A minibinder for a positively charged face of a GAF domain

A protein surface crowded with lysine and arginine poses an awkward chemical problem. Those side chains attract acidic partners, but they are flexible and comfortable in water, and a binder must reach past them to the backbone and the few hydrophobic groups in between. The target here, a GAF domain-containing protein from Paenibacillus, presented such a surface.

Target sequence: MTKEERDVAAVELLKLLLTSTDSDVAALGEAEAETRKLKWLLVEGGASPRTERIRQKMSDGLTGSALRSGRVIKLDSGLADKDFFKLGEAIVLTERLRAAAALPLYPSKHHALVAIIGRRRDESYSAAAMSRADEVGRLLSACWRSDAQ

Starting binder, 92 residues: MIDREKIEKIVKKYYEEFKEEGEIEPGDLVMLFDDLVDEEDEEIILDKKYKAKNQAFDIFKEVQESGIKINEKTLLRFAELYLEALDKELNQ

A model of the two together, with the target as the first chain:
């Protein structure tokens, strides 16, 4: 799969992630080992031009927890702005999210990605929504398996 | 405490990057503060960093709510407040 074809497929899968989980934002991030920073490769539903410029420590926040544990990490609703700031997750603040989940994606041994979904309303993700997110996440990981070597 | 010249360089880098997007927002502070401290270590340090960030964030929110526009010198002052608070936490 060419890079262009991969990016088109990934955008469509992020849109599917939005609708299947009733989210306002869905984004795909790449963790760079050399810089130890997370950057957002693709963002769907974003309201701020700042979101695509975010560079944050990959060890911090919701996404850092997901990458370290290898598990989906869910942010409970009802948190105050100060609590969101403590999480160190810039996209949550920048996009004004009130509920979020980070999904670690491992297309190969040498490639770690993370997806985030978020809602601007204060409503936590149900187990059913998280199950749908996991399924779409597997499809999204498959797009990066184009390294058929 | 990191070198004053290094702090000013980091603050200038972030100010130049973000001024084109409008007014400084809370997410911008997260990225700035992450670059001011060059460590990857223990849970104790992480907790102290979050306490120091909260102190600087409280002042930032008051300034933001007042409608005052944040220039480069104001952003430098927020960086200094964070680092001063962090130094205090580390020495307790």
């Amino acid at each position: 799969m060419t890079k262009e074809e991969r990016d088109v497929a990934a955008v469509e899968l992020l849109k599917l992630l939005l609708t299947s989980t009733d989210s306002d934002v869905a984004a795909l991030g790449e963790a760079e080992a050399e810089t130890r920073k997370l950057k957002w490769l693709l963002v769907e539903g974003g309201a701020s031009p700042r979101t695509e410029r975010i560079r944050q420590k990959m060890s911090d926040g919701l996404t850092g927890s997901a990458l370290r544990s290898g598990r989906v990490i869910k942010l409970d609703s009802g948190l105050a702005d100060k609590d969101f700031f403590k999480l160190g997750e810039a996209i949550v603040l920048t996009e004004r999210l009130r509920a979020a989940a980070a999904l670690p994606l491992y297309p190969s041994k040498h490639h770690a990605l993370v997806a985030i979904i978020g809602r601007r309303r204060d409503e936590s993700y149900s187990a059913a929504a998280m199950s749908r997110a996991d399924e779409v996440g597997r499809l999204l990981s498959a797009c990066w398996r184009s390294d058929a070597q | 405490m990191i070198d004053r010249e290094k702090i000013e360089k980091i603050v200038k880098k972030y100010y130049e990057e973000f001024k084109e997007e409008g007014e400084i927002e809370p997410g911008d502070l997260v990225m700035l503060f992450d670059d001011l401290v060059d460590e990857e270590d223990e849970e104790i340090i992480l907790d102290k960093k979050y306490k120091a960030k909260n102190q600087a964030f409280d002042i930032f929110k008051e300034v933001q709510e007042s409608g005052i526009k944040i220039n480069e010198k104001t952003l430098l002052r927020f960086a200094e407040l964070y680092l001063e608070a962090l130094d205090k936490e580390l020495n307790q």

All structures and outcomes below reflect a model's prediction of the interface, and none was measured in a lab. Each trial mutated the best design so far, called the reference, and was compared with it. The first reference was the starting binder, which the model could not place on the target with confidence.

Trial 1. Mutating the binder from E to D at position 17, E to V at 23 and F to P at 33 left predicted affinity about the same. These positions lay in the first helix, the following loop and the second helix. Placement remained uncertain, so there were no contacts to interpret.

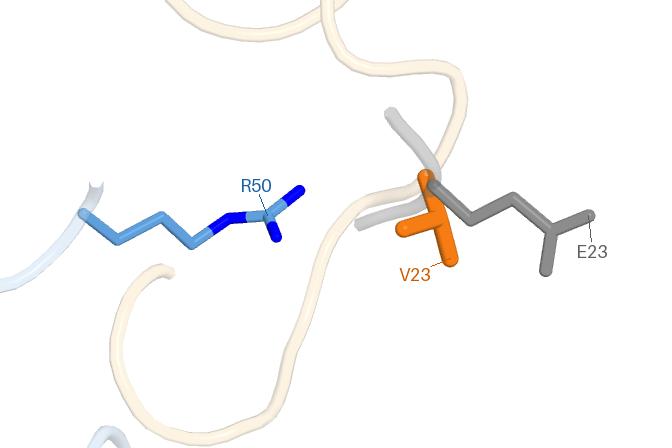
E to V at binder position 23 near target R50, with the old side chain in gray, the new one in orange and the target in blue. The close-ups each come from a single predicted structure, whose polar contacts are dashed; only those that persist from model to model count as bonds in the text.

Trial 2. With E to Q at position 23, E to A at 25 and F to Y at 33, predicted affinity again held steady. Removing negative charge from the loop and adding a hydroxyl to the second helix did not settle the binder, and the reference stayed.

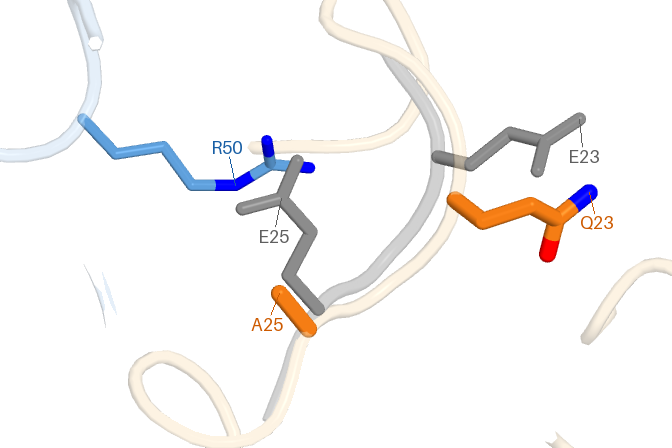
E to A at position 25 and E to Q at 23, with target R50.

Trial 3. A single mutation, M to Q at position 31, increased predicted affinity. The binder now had a defined position, with Q31 in its second helix lying against target I54 and A90 and hydrogen bonding to the backbone of target R55. Glutamine has roughly methionine's reach but ends in an amide, which probably helped fix the helix in place. This became the reference.

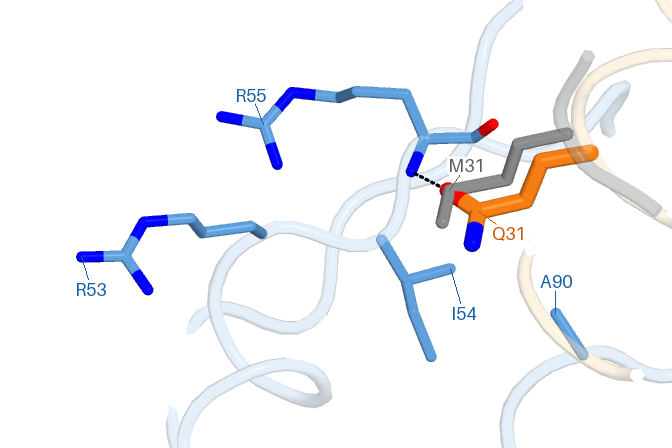
M to Q at position 31, with target R53, I54, R55 and A90.

Trial 4. Combining F to A at position 18, E to R at 23, E to T at 39 and K to E at 53 sharply decreased predicted affinity. The model could no longer place the binder. K53, in the third helix, had rested against target F85 and K86, and the backbone of E23 had bonded to target R50, while F18 and E39 only grazed the target. Either charge reversal could have contributed.

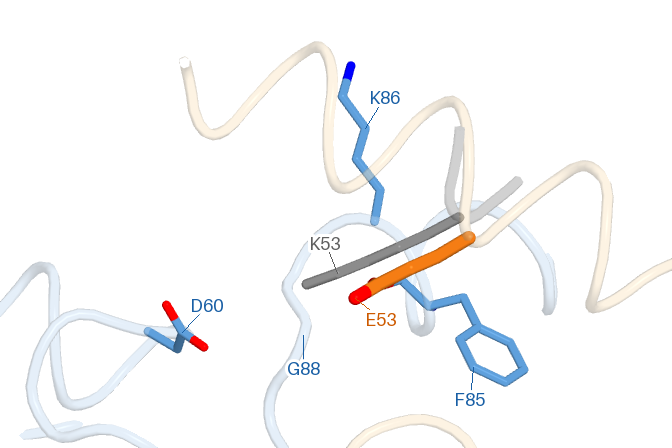
K to E at position 53, with target D60, F85, K86 and G88.

Trial 5. Predicted affinity decreased with Y to E at position 14, D to P at 41 and Y to Q at 50. Y14 had been peripheral, but loop residue D41 had hydrogen bonded to target S59, and Y50 had leaned on target K86. Proline cannot supply that side-chain bond, although the resulting uncertainty in placement could not be traced to one mutation.

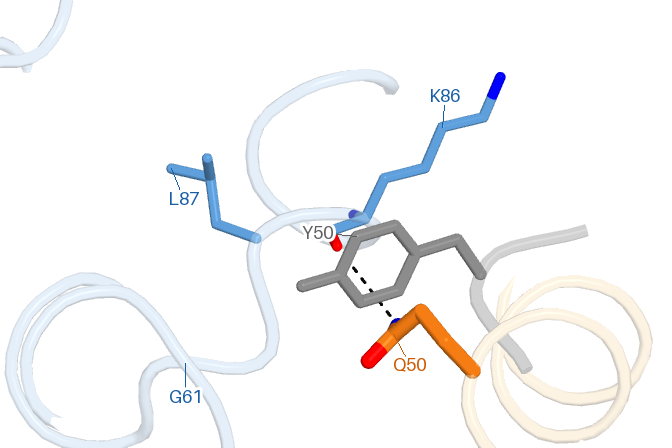
Y to Q at position 50, with target G61, K86 and L87.

Trial 6. Changing Q to L at position 31 decreased predicted affinity. Leucine offers hydrophobic surface for target I54 and A90, but its side chain cannot hydrogen bond to the R55 backbone. As with methionine, the binder had no reliable position, suggesting that the amide mattered.

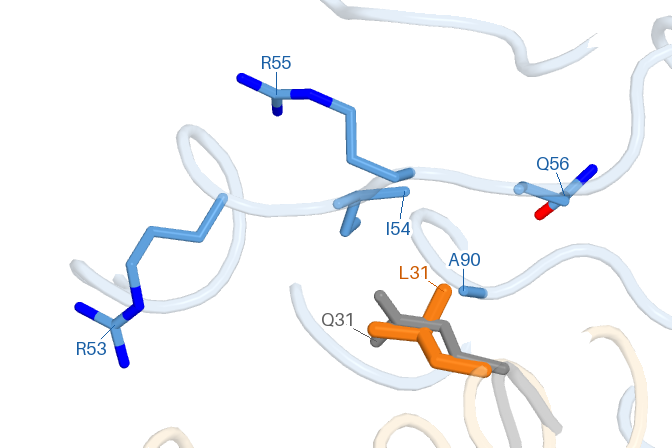
Q to L at position 31, with target R53, I54, R55, Q56 and A90.

Trial 7. F to E at position 57 produced a large decrease in predicted affinity. This third-helix ring had covered target D81, K82 and F85, and without it the placement became uncertain. Glutamate might have paired with K82, but it likely sacrificed aromatic packing and brought a negative charge too near D81.

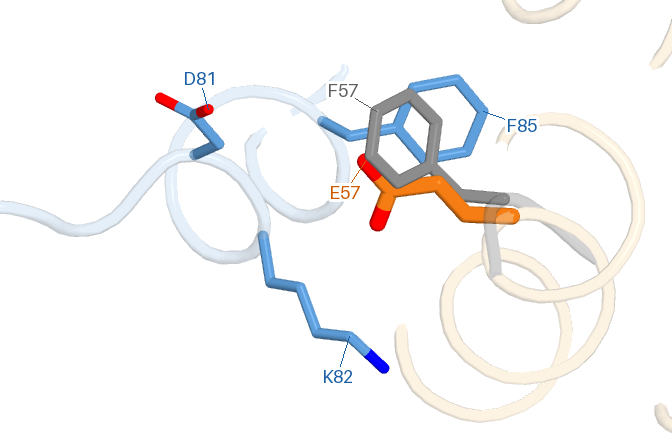
F to E at position 57, with target D81, K82 and F85.

Trial 8. After E to S at position 21, E to Q at 25, D to T at 35 and K to N at 49, predicted affinity decreased steeply. The original residues had formed salt bridges with target R53, R50, K37 and D60, respectively. Neutralizing them together may explain why the binder lost its defined position.

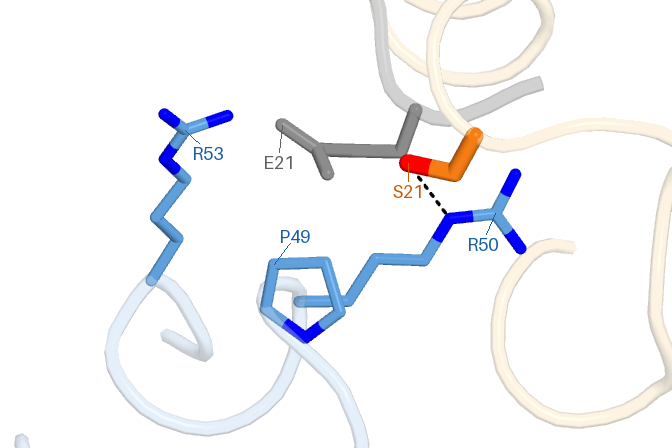
E to S at position 21, with target P49, R50 and R53.

Trial 9. D to S at position 28, in the second helix, decreased predicted affinity. Aspartate had formed a salt bridge with target R50, which serine only brushed. Binder E21 took up a bridge to R50 and E25 reached target T94, but L29 lost contact with target F85 and V30 with A90. The aspartate therefore seemed to help seat the surrounding helix.

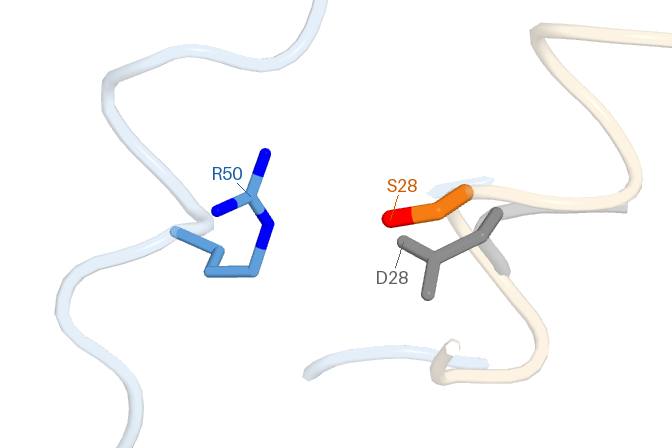
D to S at position 28, with target R50.

Trial 10. The mutations Y to W at position 14, E to R at 25, V to A at 30 and F to Y at 57 together decreased predicted affinity. V30 had nestled among target F85, G88, A90 and L93, a patch that alanine would fill less well, and E25 had paired with target R50. With no trustworthy new placement, the individual effects stayed unresolved.

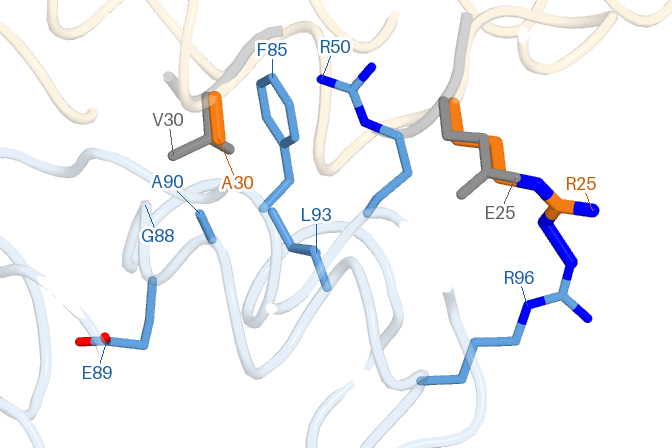
V to A at position 30 and E to R at 25, with target R50, F85, G88, A90, L93 and R96.

Trial 11. Predicted affinity decreased following E to P at position 21, F to Q at 33 and D to R at 38. E21 had engaged target R50 and R53, F33 had lain against target F85, and D38 had skimmed target K57. Proline may have disturbed the first helix, or the lost ring may have weakened packing, but the complex was too uncertain to tell.

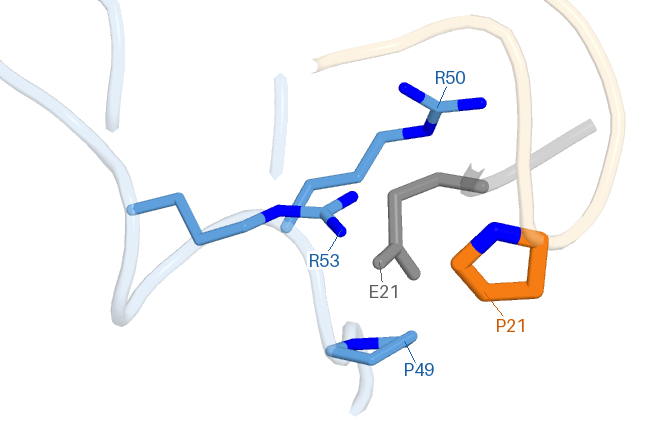
E to P at position 21, with target P49, R50 and R53.

Trial 12. Making E to N at position 25, D to T at 35 and F to E at 57 greatly decreased predicted affinity. The acids that paired with target R50 and K37 were gone, as was any dependable placement. The mutation at 57 had done comparable damage alone, so little could be learned about the other two.

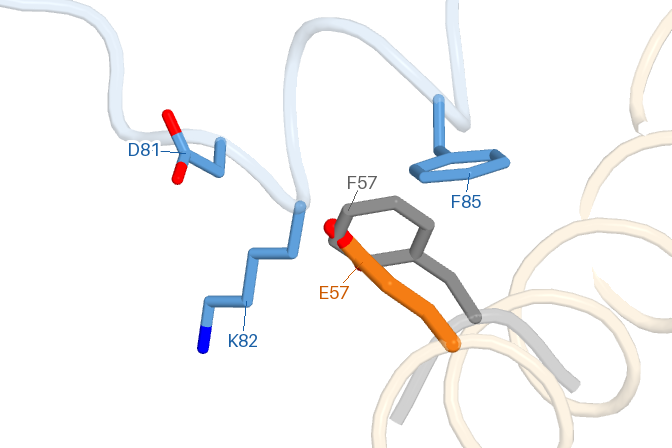
F to E at position 57, with target D81, K82 and F85.

Trial 13. With E to F at position 21, E to P at 23 and D to S at 34, predicted affinity increased greatly. F21 gave up the salt bridge to target R53 but spread against P49, R50 and R53; an aromatic face suits both proline rings and arginine side chains. Positions 21 and 23 kept their backbone bonds to R50. Meanwhile, D34 had sat uncomfortably near target D60, whereas S34 hydrogen bonded to D60 and the backbone of target K57. Better packing and relieved repulsion may both have helped, and all three mutations entered the reference.

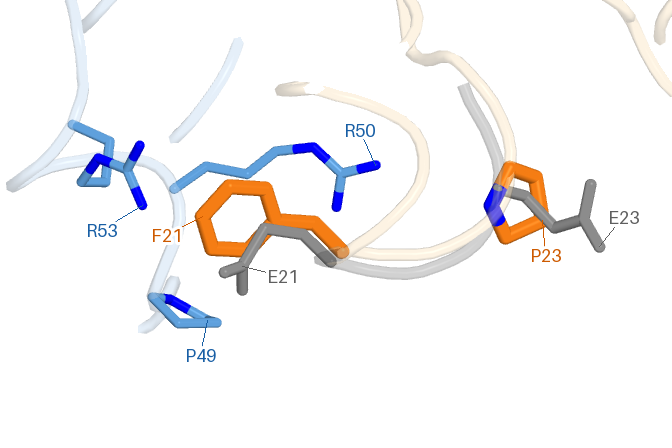
E to F at position 21 and E to P at 23, with target P49, R50 and R53.

Trial 14. D to E at position 35, Y to Q at 50, N to S at 54 and F to W at 57 increased predicted affinity. W57 laid a larger ring over target D81, K82 and F85, and S54 hydrogen bonded to target K82 where asparagine had bonded to K86. E35 preserved the bridge to target K37, Q50 kept touching K86 but lost L87, and binder D41 gained a bridge to target R68. No single mutation could be credited, and the set became the reference.

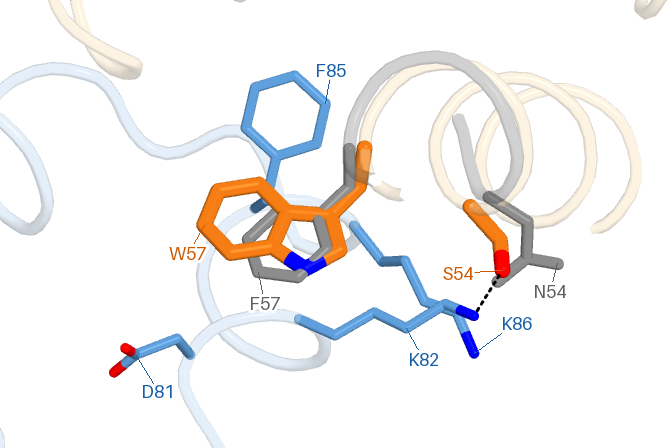
F to W at position 57 and N to S at 54, with target D81, K82, F85 and K86.

Trial 15. A large decrease in predicted affinity followed L to W at position 29, Q to V at 31, F to I at 33 and D to Q at 58. W29 and I33 still met target F85, but binder P26 and K53 no longer did. V31 lost the bond to the target R55 backbone, and Q58 lost the bridge to target K82. New hydrogen bonds to target K86 apparently did not compensate.

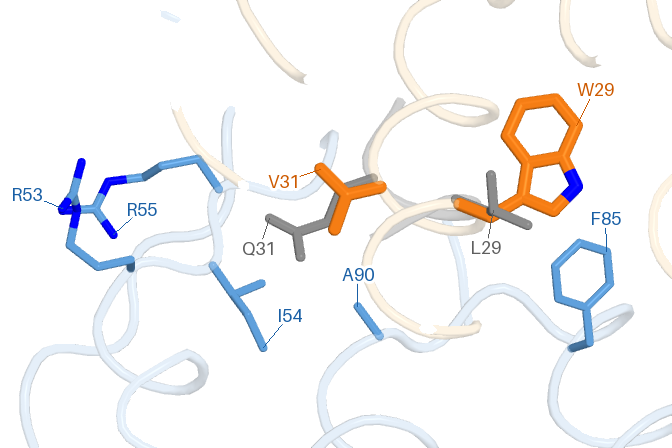
Q to V at position 31 and L to W at 29, with target R53, I54, R55, F85 and A90.

Trial 16. P to A at position 23, E to R at 25, E to D at 35 and Q to R at 50 left predicted affinity essentially unchanged. A23 retained the backbone bond to target R50, D35 the bridge to K37 and R50 of the binder the contact with target K86. R25 traded salt bridges with target R50 and R96 for like-charge proximity, and the contacts did not explain why this cost so little. The reference stayed.

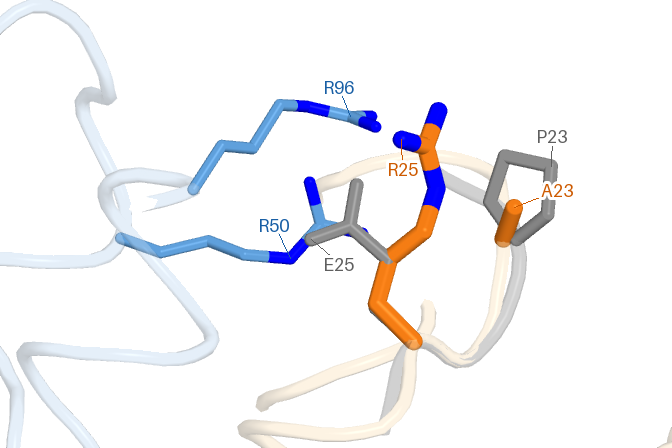
E to R at position 25 and P to A at 23, with target R50 and R96.

The best design came from trial 14 and carried the mutations of trials 3, 13 and 14. It had a confidently modelled interface and far higher predicted affinity than the start.

Final sequence: MIDREKIEKIVKKYYEEFKEFGPIEPGDLVQLFSELVDEEDEEIILDKKQKAKSQAWDIFKEVQESGIKINEKTLLRFAELYLEALDKELNQ

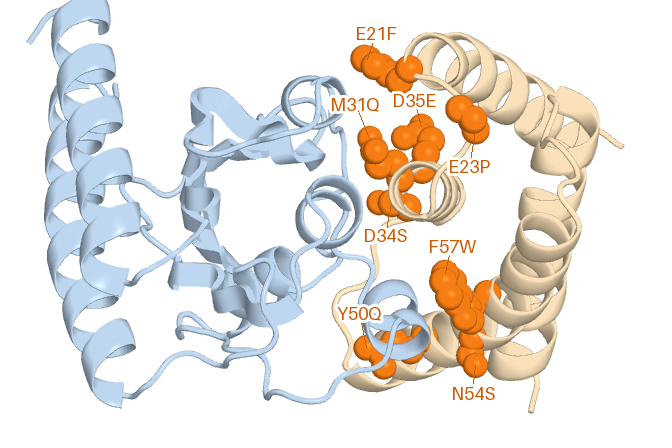
The final complex, with the target in pale blue, the binder in pale orange and side chains that differ from the start as orange spheres.

For this target, the predictions favored a glutamine at binder position 31 to reach the target R55 backbone, an aromatic ring at 57 over target D81, K82 and F85, and an acid at 28 facing target R50. Single mutations supported each of these. Evidence from combined mutations also favored a ring at 21 against target P49, R50 and R53, a small neutral hydrogen-bonding side chain at 34, and hydrophobic residues at 29, 30 and 33 around target F85. Acids at 35 and 58 complemented target K37 and K82, while positions 23, 25 and 50 appeared more tolerant.

The predictions argued against a hydrophobic side chain at 31, neutralizing 28 and swapping the ring at 57 for an acid. Despite the target's positive charge, they favored acids only at selected positions, and away from its own D60 and D81.